User: The target is FAD assembly factor SdhE from Alphaproteobacteria.

Target sequence: MINYKNNLKKKILFRLIYTGTKESDILFKKYFINKIEDFNLEELNTIIQILSEFSDTEILSLLKKETINNKYDSFINKIIEK

Starting minibinder: SGEFERSLQAMEALLELGIENPRIRSLIERAISLIREFEDVERNSGDQVALASLRRQVQATKAELRVAHENQ

In silico complex, binder last:
């Protein structure tokens, strides 16, 4: 069976090569790319959901704590902690 | 300067996970090599003609990578 977890990591990483504004690059690197090997399966699925539901600008606003999304607030706080 | 830092780290992480498609793997390796050369020129000489040429090659390689990835 193909390693499903690694396929999710690749999907996230490919998305991050091609997209982004200069503003998003620092935070996406800090919170997603640098930690990619440390996320479990549930966290990887959550990241993919966030990347599919929000624009880079909206995600940047969530990571900066300028906006709060009730569904993802706990997860966002968790990844910002470190 | 860090202009390509996100792309570089994402591409390096992809290679560590393993890319089976040889065209995609080759394009990633080429992009990494070009970015590292860009960083070396920027740090050592700052030759603006060389930097502009390398920047264009990185961007062209990333565009080829996007097309190859979308077509696999």
């Amino acid at each position: 069976m193909i390693n499903y977890k690694n396929n999710l990591k690749k999907k996230i990483l490919f998305r991050l090569i091609y997209t982004g504004t200069k503003e998003s690059d620092i935070l996406f690197k800090k919170y997603f790319i640098n930690k990619i090997e440390d996320f479990n399966l549930e966290e990887l699925n959550t990241i993919i959901q966030i990347l599919s539901e929000f624009s880079d600008t909206e995600i940047l606003s969530l990571l900066k704590k300028e906006t709060i999304n009730n569904k993802y607030d706990s997860f966002i706080n968790k990844i910002i902690e470190k | 300067s860090g202009e390509f830092e996100r792309s570089l780290q994402a591409m390096e992480a992809l290679l560590e996970l393993g890319i089976e498609n040889p065209r995609i793997r080759s394009l990633i390796e080429r992009a990494i090599s070009l970015i590292r050369e860009f960083e070396d020129v920027e740090r050592n000489s700052g030759d603006q003609v060389a930097l502009a040429s390398l920047r264009r090659q990185v961007q062209a390689t990333k565009a080829e990578l996007r097309v190859a990835h979308e077509n696999q």

Expert: All structures and binding effects described here are predicted, and none is measured.

User: The first round is L65A, in the binder's third helix, where Leu65 rests against the target's Tyr18. What happens?

Expert: The variant is expected to bind about as well as the starting design, which remains the template. Ala65 leaves the target's Tyr18 and only grazes its Phe14, while the binder's Ile19 and Ile28 slip off that phenylalanine. The leucine's contact appears to contribute little.

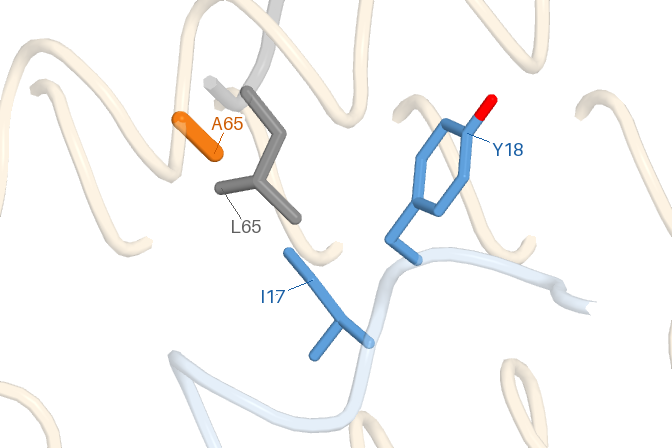
L65A beside the target's Ile17 and Tyr18, with the old side chain gray, the new one orange and target residues blue. Only one of the repeated predictions is pictured each time, with dashes for its possible hydrogen bonds; the description keeps to bonds found in a majority of the models.

User: What about L14N, in the first helix?

Expert: The binder's Leu14 lies against the target's Lys10, Leu13 and Phe14. With asparagine there, the design is expected to be a far weaker binder, so the template keeps leucine. No reliable bound arrangement emerges. A likely reason is that a polar amide gives up favorable interactions with water when buried against this greasy patch.

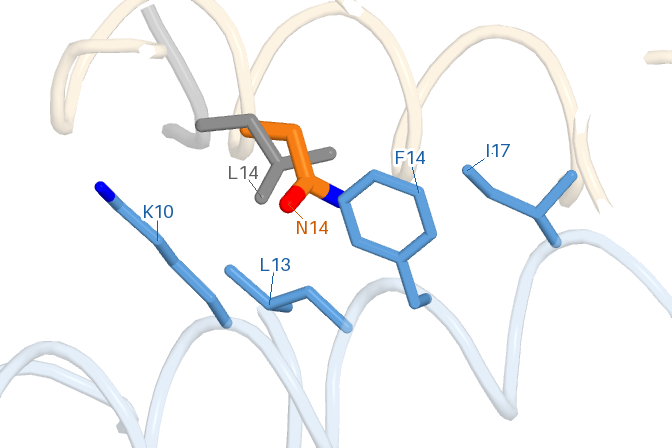
L14N with the target's Lys10, Leu13, Phe14 and Ile17.

User: And L14Q, replacing the same leucine against the target's Lys10, Leu13 and Phe14?

Expert: This too is expected to be a much weaker binder, and the template is unchanged. Again the binder cannot be placed with confidence. Glutamine reaches farther than asparagine, which suggests that extra length cannot make up for lost hydrophobic character.

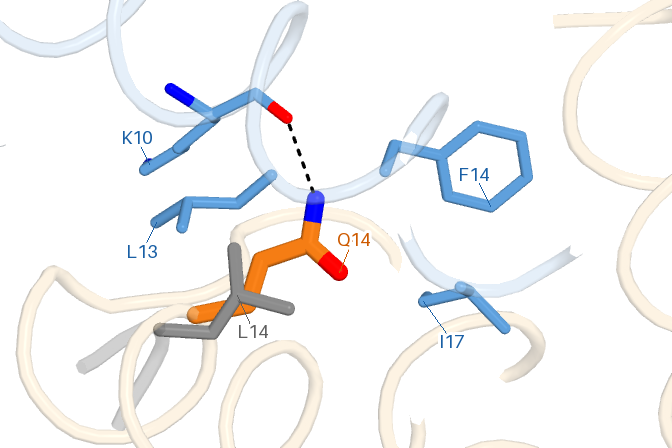
L14Q with the target's Lys10, Leu13, Phe14 and Ile17.

User: The binder's Gln9, also in the first helix, touches the target's Lys29. How does Q9A fare?

Expert: It is expected to be a far stronger binder and becomes the template. Ala9 meets both Lys29 and Ile33 of the target, and the binder's Ala10 gains contact with the target's Ile17, although the binder's Arg6 loses some contacts. Removing a long polar side chain may let the helix settle more comfortably against this surface.

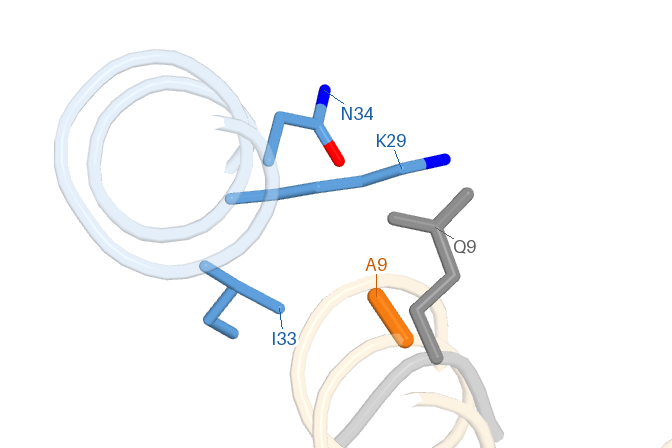
Q9A near the target's Lys29, Ile33 and Asn34.

User: In the second helix, the binder's Ile24 leans on the target's Phe14. What does I24V do?

Expert: Predicted binding is essentially unchanged, and the template retains Ile24. Valine still reaches the target's Phe14, so a slightly smaller branched side chain seems sufficient.

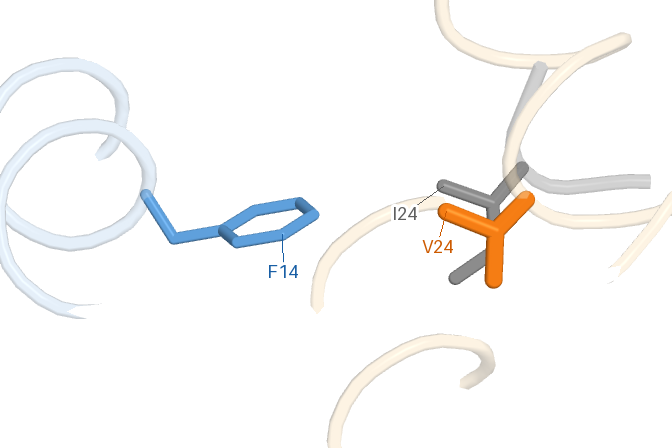
I24V beside the target's Phe14.

User: What follows from reversing a charge with E5K?

Expert: The binder's Glu5, early in the first helix, touches the target's Ile26 and forms a salt bridge with its Lys29. The variant is expected to be a comparable binder, so Glu5 stays. Lys5 only brushes the target's Asp25 and Lys29, while the binder's Arg6 regains a hydrogen bond to the backbone of the target's Thr19. The salt bridge may be worth little, or that gain may offset its loss.

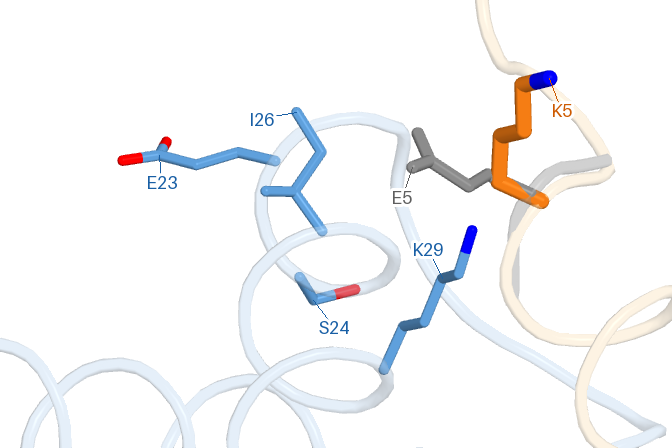
E5K near the target's Glu23, Ser24, Ile26 and Lys29.

User: L14W puts tryptophan where the binder's leucine meets the target's Lys10, Leu13 and Phe14. What is the result?

Expert: The design is expected to be a weaker binder, and the mutation is not kept. Trp14 holds those contacts and adds the target's Ile17, but the binder's Ile19, Ile24 and Ile28 all lose touch with the target's Phe14. The large ring is hydrophobic, yet it probably crowds out the surrounding cluster.

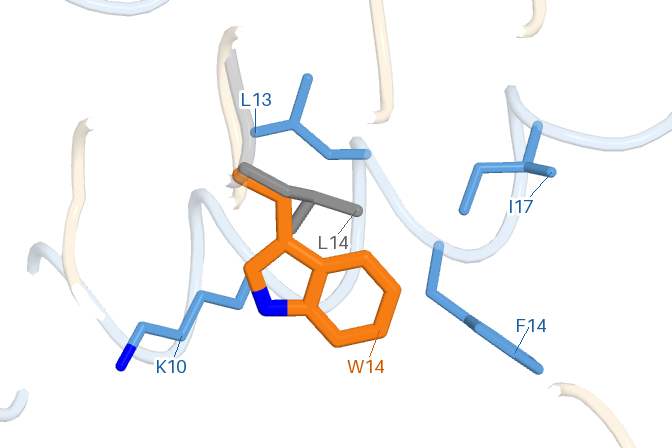
L14W among the target's Lys10, Leu13, Phe14 and Ile17.

User: The template's Ala9 sits against the target's Lys29 and Ile33. How does A9G compare?

Expert: About the same binding is expected, and alanine is retained. Gly9 hardly reaches either residue. This suggests that the benefit of Q9A comes more from removing glutamine than from contacts made by alanine's methyl group.

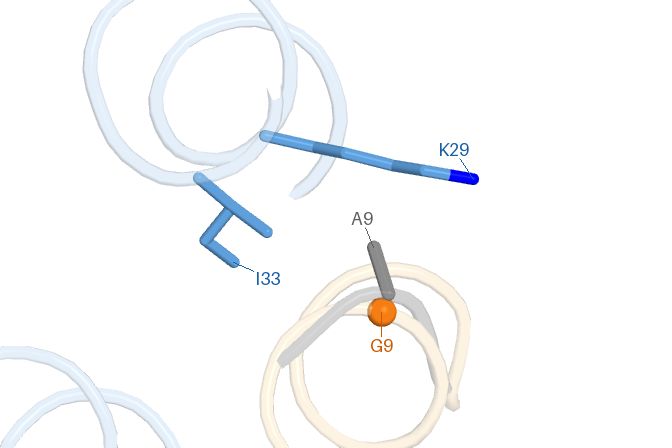
A9G beside the target's Lys29 and Ile33.

User: How about S7E? The binder's Ser7, in the first helix, only skims the target's Ile17.

Expert: This variant is expected to be a stronger binder, and it becomes the template, carrying Q9A along. Glu7 lies near the target's Asp25, a like charge, so its own contacts do not explain the gain. The effect may be indirect: the binder's Arg6 adds hydrogen bonds to the target backbone at Ile17 and Thr19 and rests against Asp25. However, it also loses a salt bridge to the target's Asp56, and the binder's Ala10 leaves the target's Ile17.

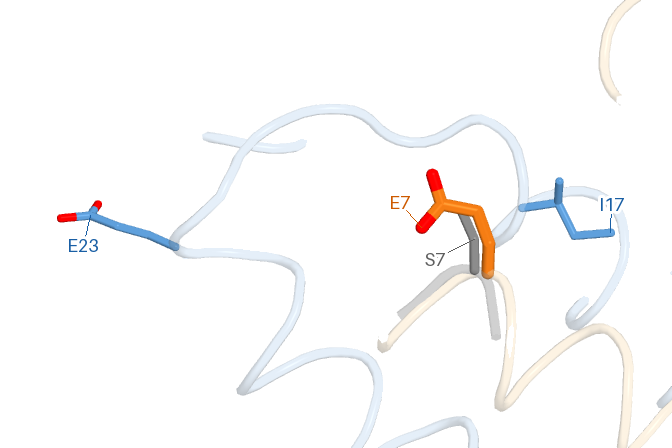
S7E near the target's Ile17 and Glu23.

User: The binder's Ala60, in the third helix, has no consistent contact with the target. Does A60E matter?

Expert: It is expected to leave binding much as it is, so the template stands. Glu60 finds no lasting partner either, which probably explains why the added charge is tolerated.

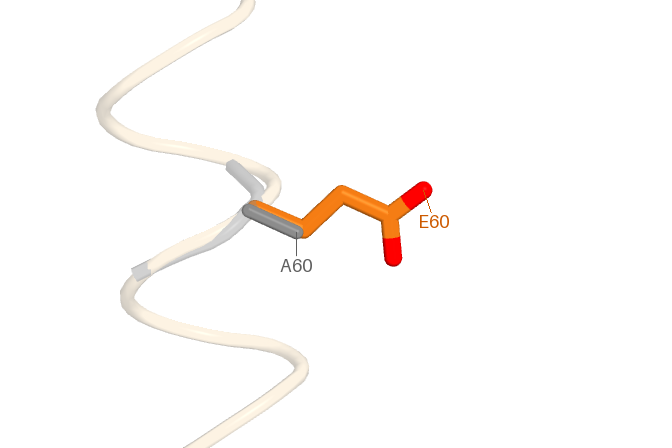
A60E, with no target residue close enough to be drawn.

User: And G2Q, in the loop at the start of the binder, where Gly2 grazes the target's Lys22?

Expert: The variant is expected to be neither a stronger nor a weaker binder, and Gly2 remains. Gln2 makes no persistent contact, so the added side chain apparently has little to engage.

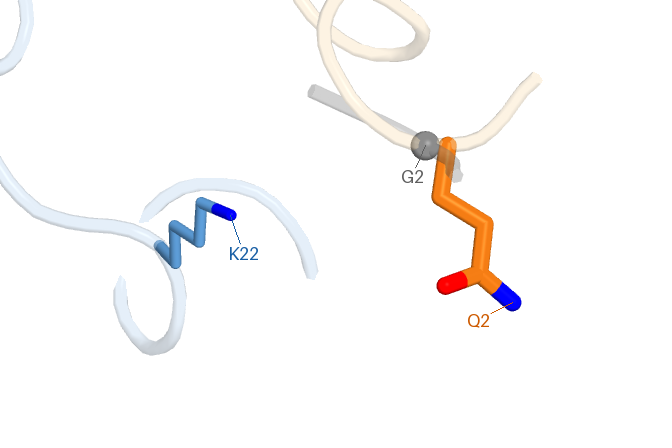
G2Q near the target's Lys22.

User: The next round is R66V, in the third helix. What changes?

Expert: The binder's Arg66 lies against the target's Tyr18 and hydrogen-bonds to it through its own backbone. The valine version is expected to be a weaker binder, so arginine stays. Val66 still touches the tyrosine, but the hydrogen bond disappears, and the binder's Lys62 loses both its packing and its backbone hydrogen bond with that residue. Valine branches close to the backbone and suits helices less well, so it may shift how this stretch meets the tyrosine.

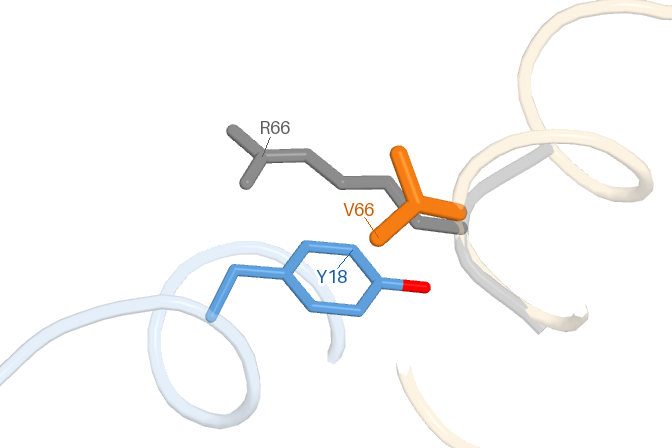
R66V beside the target's Tyr18.

User: What does L14H do in place of the leucine that contacts the target's Lys10, Leu13 and Phe14?

Expert: A far weaker binder is expected, and the template keeps Leu14. His14 touches the target's Lys10 and Phe14 but misses its Leu13, and the binder's Ile19 comes away from the phenylalanine. All the polar replacements fare worse than tryptophan, suggesting that this site needs hydrophobic character first and a suitable size second.

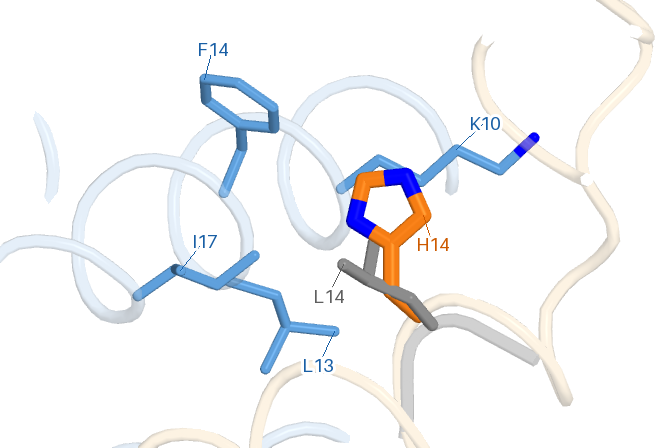
L14H with the target's Lys10, Leu13, Phe14 and Ile17.

User: In this template, Ile28 of the second helix makes only glancing contact with the target's Phe14. What about I28V?

Expert: The two designs are expected to be similar binders, and the mutation is not carried forward. Val28 has no stable contact, and the binder's Ile19 also leaves the target's Phe14. These contacts seem to be peripheral.

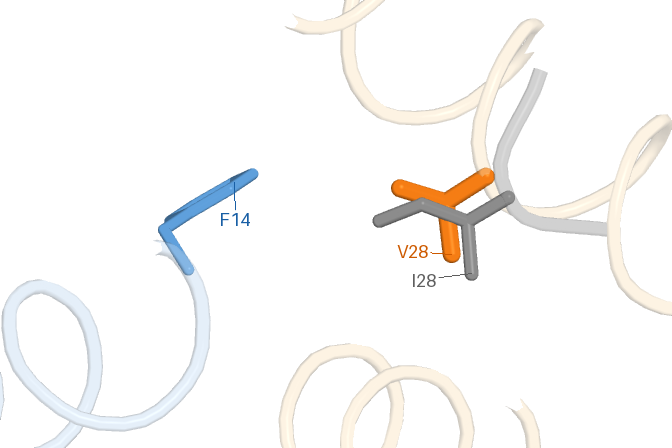
I28V near the target's Phe14.

User: At the end of the first helix, the binder's Leu17 rests on the target's Lys9 and Lys10. How does L17M do?

Expert: With methionine, it is expected to be a weaker binder, so Leu17 is retained. Met17 keeps both lysine contacts and also reaches the target's Asn6. Elsewhere some packing is gained, but the binder's Lys62 loses its hold on the target's Tyr18, and the binder's Arg6 loses its hydrogen bond to the target's Ile17. Flexible methionine may cost more to fix in place, or may seat the binder differently.

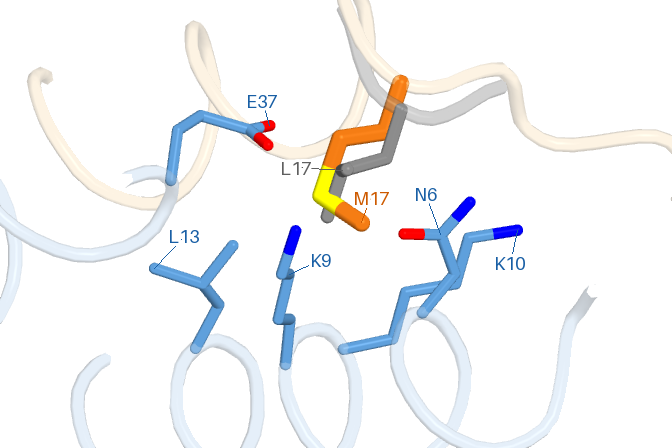
L17M among the target's Asn6, Lys9, Lys10, Leu13 and Glu37.

User: And E5S? In the current template, Glu5 only brushes the target's Lys29.

Expert: The result is expected to be a stronger binder and becomes the template. Ser5 forms a hydrogen bond with the target's Lys29. Since glutamate and lysine fare alike on an earlier template, a short, well-placed hydrogen-bonding group probably matters more here than charge.

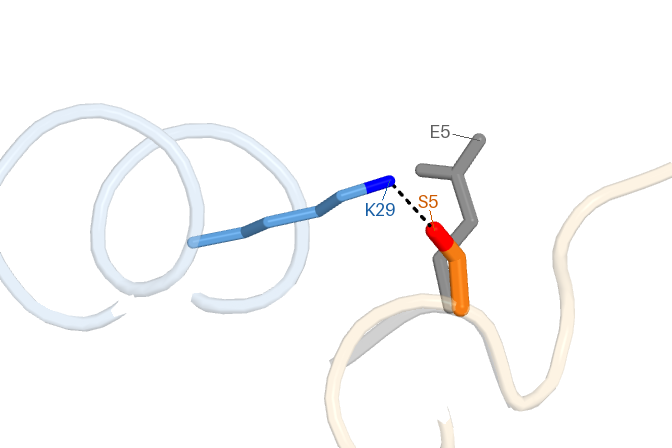
E5S beside the target's Lys29.

User: Which design ranks highest overall?

Expert: The one combining Q9A, S7E and E5S. It is expected to be a far stronger binder than the start, and its interface is predicted with confidence.

Its sequence is: SGEFSRELAAMEALLELGIENPRIRSLIERAISLIREFEDVERNSGDQVALASLRRQVQATKAELRVAHENQ

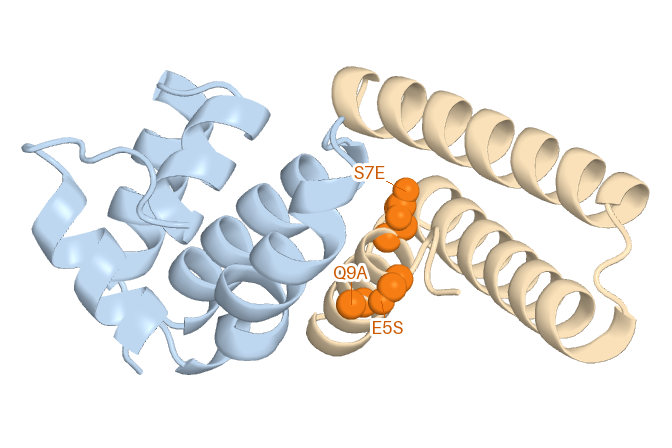
The whole final complex, with the target pale blue, the binder pale orange and the side chains changed by E5S, S7E and Q9A as orange spheres.

User: What does this target want from a binder?

Expert: The predictions favor hydrophobic packing around the target's Leu13 and Phe14, centered on the binder's Leu14. Polar residues there are very costly, and tryptophan appears too large. Leucine is also preferred to methionine at binder position 17, against the target's Lys9 and Lys10.

Earlier in the binder's first helix, they favor a small residue at position 9 and serine at position 5, both facing the target's Lys29. Glutamate is favored at position 7, possibly by helping the binder's Arg6, which hydrogen-bonds to the target backbone and forms a salt bridge with the target's Asp25. Arg6 itself is never varied, so its importance is inferred.

In the third helix, the predictions favor keeping the binder's Lys62 and Arg66 against the target's Tyr18 and avoiding valine at position 66. Binder positions 2, 24, 28, 60 and 65 tolerate the mutations tried. Extra contacts alone are a poor guide: the predictions disfavor side chains that reach more of the target while dislodging the rest of the interface.